User: A leucine on one of the target's helices sits against several binder strands at once. The target is indolepyruvate oxidoreductase subunit beta from a Thermoprotei archaeon, and its partner is an 84-residue minibinder.

Target: MSYRIFNIAITGVGGQGIITLSKLIGRSALLEGFDVRVAEIHGMAQRGGSILTHIRFGKEVYSSLIPKFSADILLGLEAIEVARYIDYLAPGGYLLLSDHIIRPPMAEVRITVPEIVASIRAAFHDNVNTYVIDAYRKALELGNAALENTIMLGALCALNIVSITKESFIKAIKDVIPPRYLEINLTAFEEGYKSVHGKTR

Starting binder: KYKAEFYVYYNPDDDDDDDDFDSLDDFELLFKLTFEFDDDDKSFDEIWDDFEKKAVDKFISLFGGENVEGMVIVVHLRPIDDDD

Backbone model:
């Protein structure tokens, strides 16, 4: 077991299944034998539906919140929220972003996902590994927008940077997802996995 | 076998429009729920949901309503041996 602590920050808006995604990642890490802490903070950003979750795991984890610029992965289900919390991402870290904007700015401001990503890369002097996953559109093609979070889990698995095996992610899906939705969630996981695997030689 | 702890905090300055904290030291710890489990009797999801509901219900009862404003939950999970 590694002595390092892995830090995953997850952001999006209410209703995107961030709690379910947090359970999936937390269970996956627990199945690997890690000590796991999951912190969900609902400060006044809750008025806008904004959610940030801290997931930390390793051999021993003594504090629950990720320090600024310390997340190994910032996982975003909504691109504007990623921009809000980008200062949690460590230089050289991984931005794993669903290609999705839910709360557009005022009608006169039409920011796009590519513009957000370009801005982030400029701010990090390109010292950031960015992955934009077409997870929302793929989830709709599979018949349910809620599958977006499981597609993103598959993409996370394929990055292979947090010492969690694919087998543990799959077991966690079985342990968290209701049985009647298990098959379609495993399909969604594989779609997300394929979107990254084989493209990162 | 596993151990779970649900720590429930209150953030007294919850009128910030940003949750830019790097520590829980300024939050008031209200209570903790602790339990041990294995997966033989209930699924992990059922266990988590049962205890999260208990944590939310207890928080709300302390403030006399349905308001979860200022609530922060930390879930700590770890494997344990029978000898621990």
């Amino acid at each position: 077991m590694s002595y390092r602590i892995f830090n995953i920050a997850i952001t999006g808006v209410g209703g995107q299944g961030i709690i379910t995604l947090s359970k999936l990642i937390g269970r996956s890490a627990l199945l690997e034998g890690f000590d796991v802490r999951v912190a969900e903070i609902h400060g006044m950003a809750q008025r806008g539906g904004s959610i940030l979750t801290h997931i930390r795991f390793g051999k021993e984890v003594y504090s629950s919140l990720i320090p600024k610029f310390s997340a190994d992965i910032l996982l975003g289900l909504e691109a504007i929220e990623v921009a809000r919390y980008i200062d949690y991402l460590a230089p050289g870290g991984y931005l794993l972003l669903s290609d999705h904007i839910i709360r557009p700015p005022m009608a006169e401001v039409r920011i796009t996902v590519p513009e957000i990503v370009a801005s982030i890369r400029a701010a990090f002097h390109d010292n950031v590994n960015t992955y934009v996953i077409d997870a929302y559109r793929k989830a709709l093609e599979l018949g349910n927008a809620a599958l977006e979070n499981t597609i993103m889990l598959g993409a996370l698995c394929a990055l292979n940077i947090v010492s969690i095996t694919k087998e543990s992610f799959i077991k966690a899906i079985k342990d968290v997802i209701p049985p009647r939705y298990l098959e379609i969630n495993l399909t969604a996981f594989e779609e997300g996995y394929k979107s990254v695997h084989g493209k990162t030689r | 076998k596993y151990k779970a702890e649900f720590y429930v905090y209150y953030n007294p300055d919850d009128d910030d429009d940003d949750d830019d904290f790097d520590s829980l030291d300024d939050f008031e710890l209200l209570f903790k729920l602790t339990f041990e489990f294995d997966d033989d009797d209930k699924s992990f999801d059922e266990i988590w949901d049962d205890f999260e509901k208990k944590a939310v219900d207890k928080f709300i009862s302390l403030f006399g309503g349905e308001n979860v404003e200022g609530m922060v939950i930390v879930v700590h999970l770890r494997p344990i041996d029978d000898d621990d």

Expert: That leucine is the target's L30. All structures and binding outcomes here are computed rather than measured.

User: Binder loop residue F21 grazes target L65 and Y88, while helix residue F44 rests on target R27 and V176. What do F21L and F44Y do?

Expert: The mutant ranks worse, so the starting binder remains the parent sequence. L21 meets target I41 and makes a backbone hydrogen bond to Y88, and Y44 adds target K23. Binder W48 leaves target V38, but the contacts don't single out a cause.

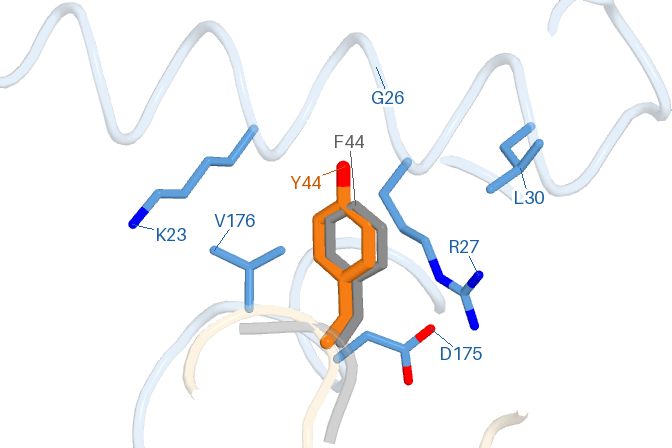
F44Y near target K23, R27 and V176, with the old side chain gray, the new one orange and the target blue. Here and below, any dashes link polar atoms that lie close in one sampled model; the discussion ignores those that don't recur across predictions.

User: What about D14W and P79Y? Binder D14 skims target M44 from a loop, and P79, on the third strand, touches target L30 and G33.

Expert: The ranking hardly moves, and neither is kept. W14 settles against M44, while Y79 holds L30 but loses G33, perhaps an even trade.

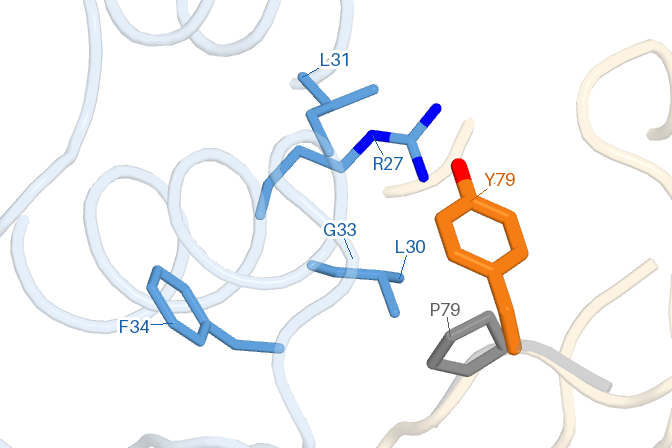
P79Y beside target L30 and G33.

User: Binder loop residue L24 contacts target L65, and F37, on the second strand, contacts target L30. How do L24I and F37H fare?

Expert: The modelled interaction is about as strong, so the parent sequence stands. I24 still reaches L65, whereas H37 has no lasting contact, suggesting that this position's packing is dispensable.

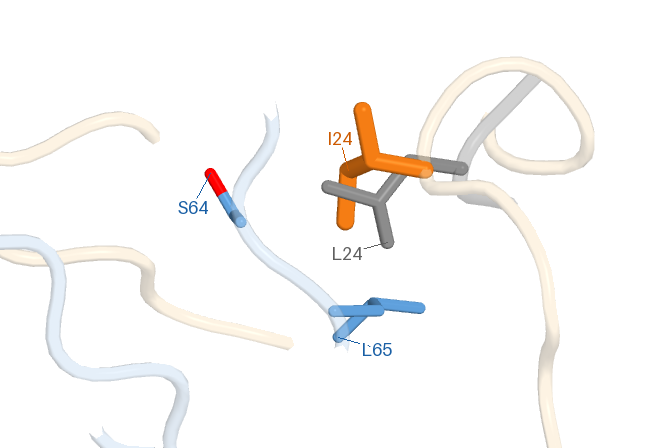
L24I beside target S64 and L65.

User: And F44D, E69L and I73M? In the binder, F44 lies against target R27 and V176, loop residue E69 touches target M44, and I73 pairs backbones with target E40.

Expert: This mutant is far less likely to bind, by the model, and is dropped. It has no reliable placement, so its contacts are unknown. Aspartate may sit poorly near the target's nonpolar V176 and acidic D175, but any of the substitutions could be responsible.

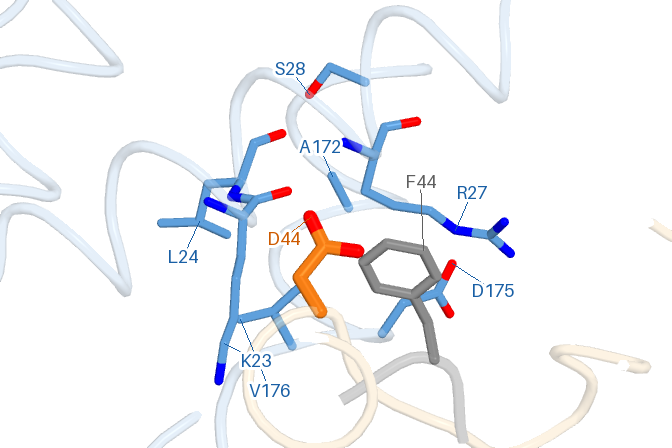
F44D overlaid on the parent's pose, near target R27, D175 and V176.

User: Binder Y2, on the first strand, touches target L30, and helix residue W48 lies against target K23 and V38. What follows from Y2M and W48E?

Expert: The modelled interaction gets much weaker, and both are discarded. M2 retains L30, and E48 touches only K23. Replacing a large ring with a charge near nonpolar V38 is the likelier cause, though it isn't isolated.

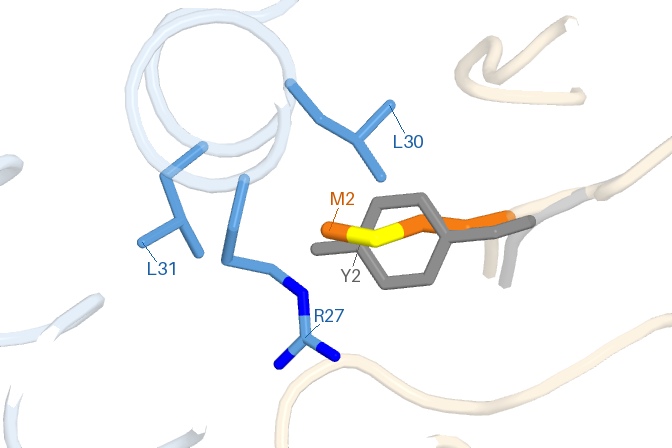
Y2M beside target R27, L30 and L31.

User: What of F44W, at the contact with target R27 and V176, plus V75T, where the binder's backbone pairs with target V38?

Expert: They rank about level with the parent sequence, which stays. W44 keeps R27 but not V176. T75 preserves the pairing, presumably because it needs only backbone atoms. Binder W48 loses V38 here too, so that contact alone seems inessential.

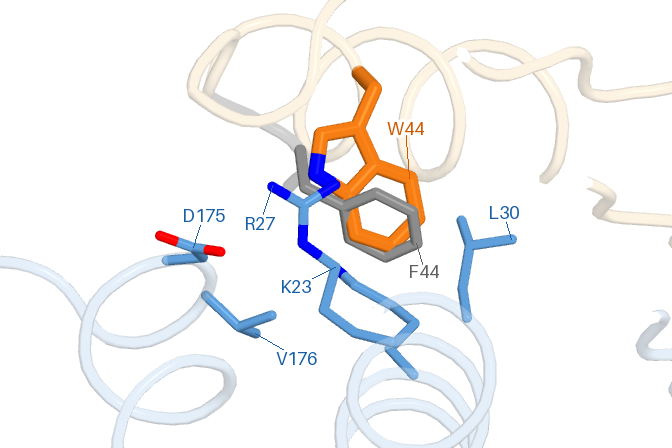
F44W near target K23, R27 and V176.

User: Binder D14 brushes target M44, and strand residue R78 leans on target D35. What happens with D14N and R78A?

Expert: Predicted binding is essentially unchanged, and neither carries forward. N14 has no persistent partner, and A78 only grazes target L30, F34 and D35, so the long arginine apparently adds little.

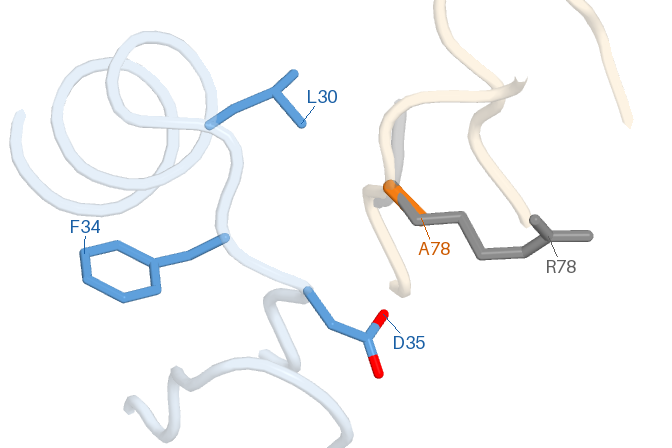
R78A near target L30, F34 and D35.

User: How about Y2F, against target L30, with F44Q, against target R27 and V176?

Expert: The mutant ranks much the same, leaving the parent sequence in place. F2 holds L30 without a hydroxyl. Q44 hydrogen-bonds to R27, which may offset the lost ring packing, while binder D45 loses its salt bridge to target K23.

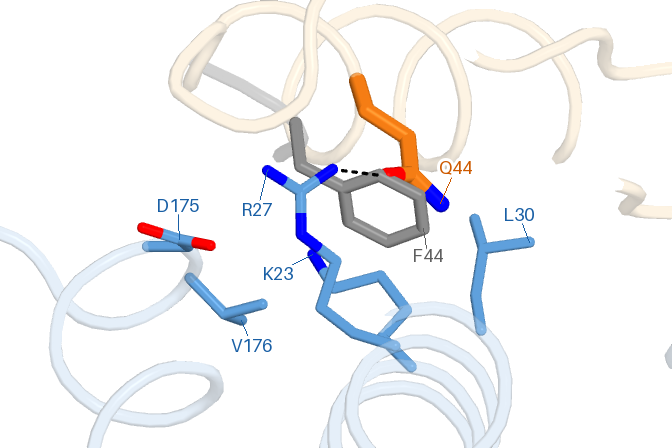
F44Q near target K23, R27 and V176.

User: Binder E69 touches target M44, and V75 pairs with target V38. What do E69A and V75I change?

Expert: Very little in the ranking, and neither is retained. A69 just skims target G43 and M44. I75 maintains the backbone bond, consistent with branched side chains suiting a strand.

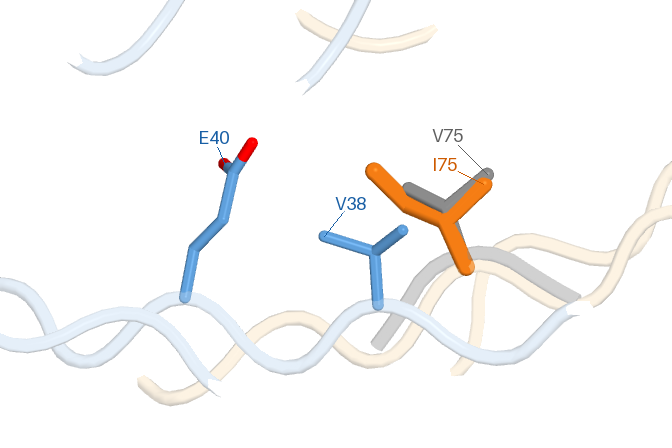
V75I beside target V38 and E40.

User: What about Y10H, F37W and E52H? Binder strand residue Y10 has no regular target contact, F37 touches target L30, and helix residue E52 sits near target E40.

Expert: Together they are predicted to stabilize the complex, and this mutant becomes the parent sequence. H10 stays off the target, W37 covers L30, and H52 rests against E40 and hydrogen-bonds to it. Relieving repulsion between the glutamates is a plausible reason, although no substitution can take sole credit.

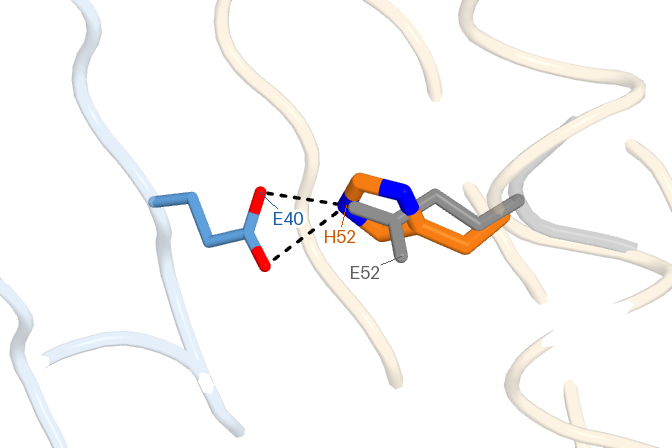
E52H beside target E40.

User: Binder loop residue D18 has no stable partner on the target, and F44 now touches target K23, R27 and V176. How do D18F and F44Y do?

Expert: The modelled interaction holds roughly steady, so neither is adopted. F18 reaches target I41, G43 and Y85, while Y44 adds target L30 and hydrogen-bonds to the backbone of K23 and R27. Binder H52 lets go of target E40, possibly cancelling those gains.

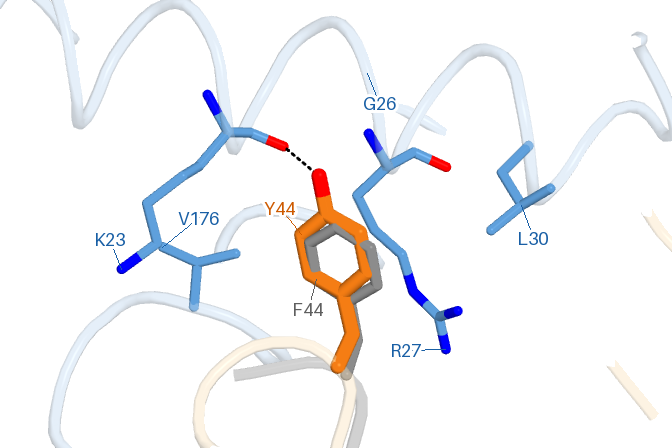
F44Y near target K23, R27, L30 and V176.

User: And F31M with V68L? Binder F31, on the second strand, makes no sustained target contact, while loop residue V68 touches target H42.

Expert: This mutant ranks better, and both substitutions join the parent sequence. M31 remains out of contact and L68 stays on H42. Elsewhere, binder D20 gains packing against target Y88, and binder I73 against target E40. Leucine may fit the histidine ring better, or methionine may adjust the fold, but the contacts don't settle it.

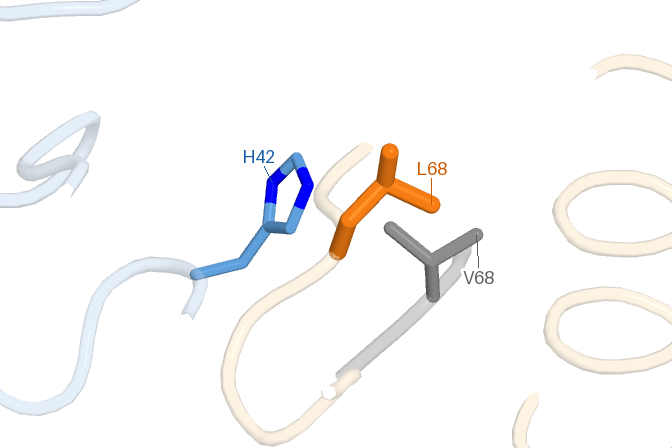
V68L beside target H42.

User: Binder D18 and D82 lie in loops and K54 in the helix, none consistently touching the target. What comes of D18P, K54R and D82P?

Expert: The mutant is about as likely to bind, by the model, and is set aside. The new residues also stay off the target, which probably explains the tolerance.

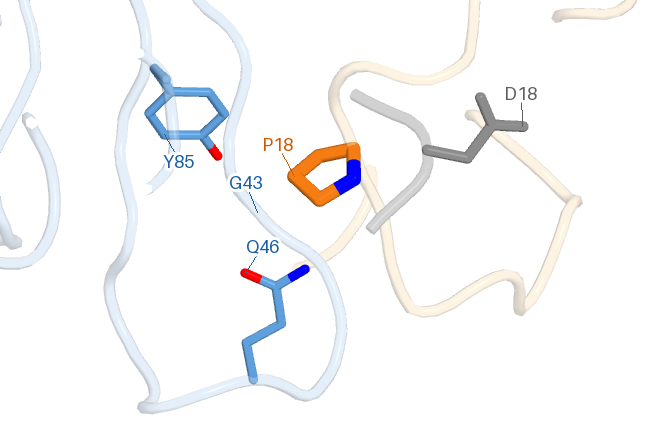
D18P near target G43, Q46 and Y85.

User: In the binder's acidic loop, D17 has no firm contact, while D19 touches target M44 and hydrogen-bonds to target Y85. What about D17A and D19W?

Expert: The ranking is similar, and the parent sequence stays. A17 remains unengaged, and W19 spreads over target I41, H42, G43 and Y85. Broader packing may simply replace the lost hydrogen bond.

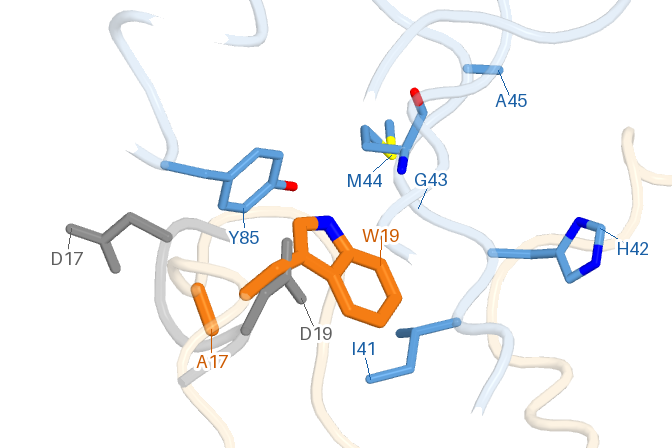
D19W and D17A near target I41, H42, M44 and Y85.

User: Binder Y2 rests on target L30, and D18 lacks a steady partner. What do Y2I and D18P do?

Expert: Predicted stability barely shifts, so neither is taken up. I2 keeps L30, suggesting that a ring is unnecessary there. P18 meets target M44, while binder D20 loses packing on target K68 and Y88, and binder W37 leaves L30.

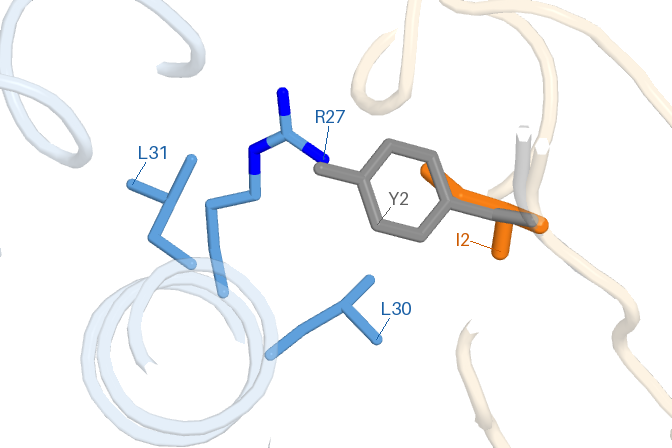
Y2I beside target R27, L30 and L31.

User: Which design ranks best overall?

Expert: The one carrying Y10H, F31M, F37W, E52H and V68L. It ranks better than the start, with a confidently predicted interface.

Final binder: KYKAEFYVYHNPDDDDDDDDFDSLDDFELLMKLTFEWDDDDKSFDEIWDDFHKKAVDKFISLFGGENLEGMVIVVHLRPIDDDD

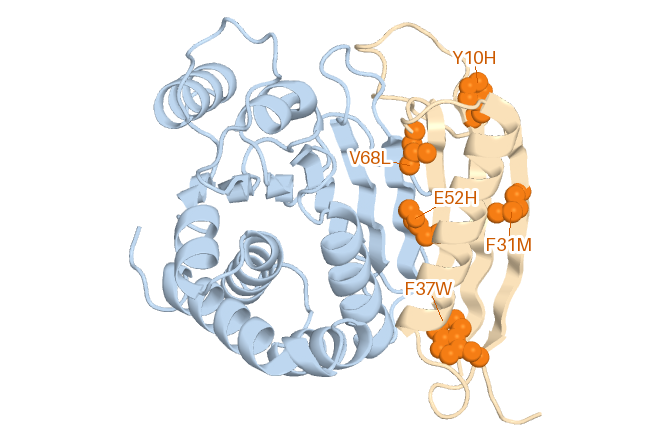
The final complex, with the target pale blue, the binder pale orange and the substituted side chains as orange spheres.

User: What does this target want from a binder?

Expert: The predictions favor a strand, binder residues 70 to 77, whose backbone pairs with target H42, E40, V38 and V36. Position 75 accepts valine, isoleucine or threonine. Nonpolar side chains gather around target L30, with tyrosine, phenylalanine or isoleucine all serving at binder position 2.

On the binder's helix, the best design places W48 against target K23 and V38, with acidic D45 and D49 bridging to that lysine. Position 44 accommodates an aromatic ring or glutamine. The predictions also favor binder H52 facing target E40, W37 on target L30 and L68 on target H42, though each arrives with other substitutions.

They argue against acidic residues at binder positions 44, 48 and 52, again from combined changes. Adding large aromatics to the acidic loop makes new contacts without strengthening predicted binding.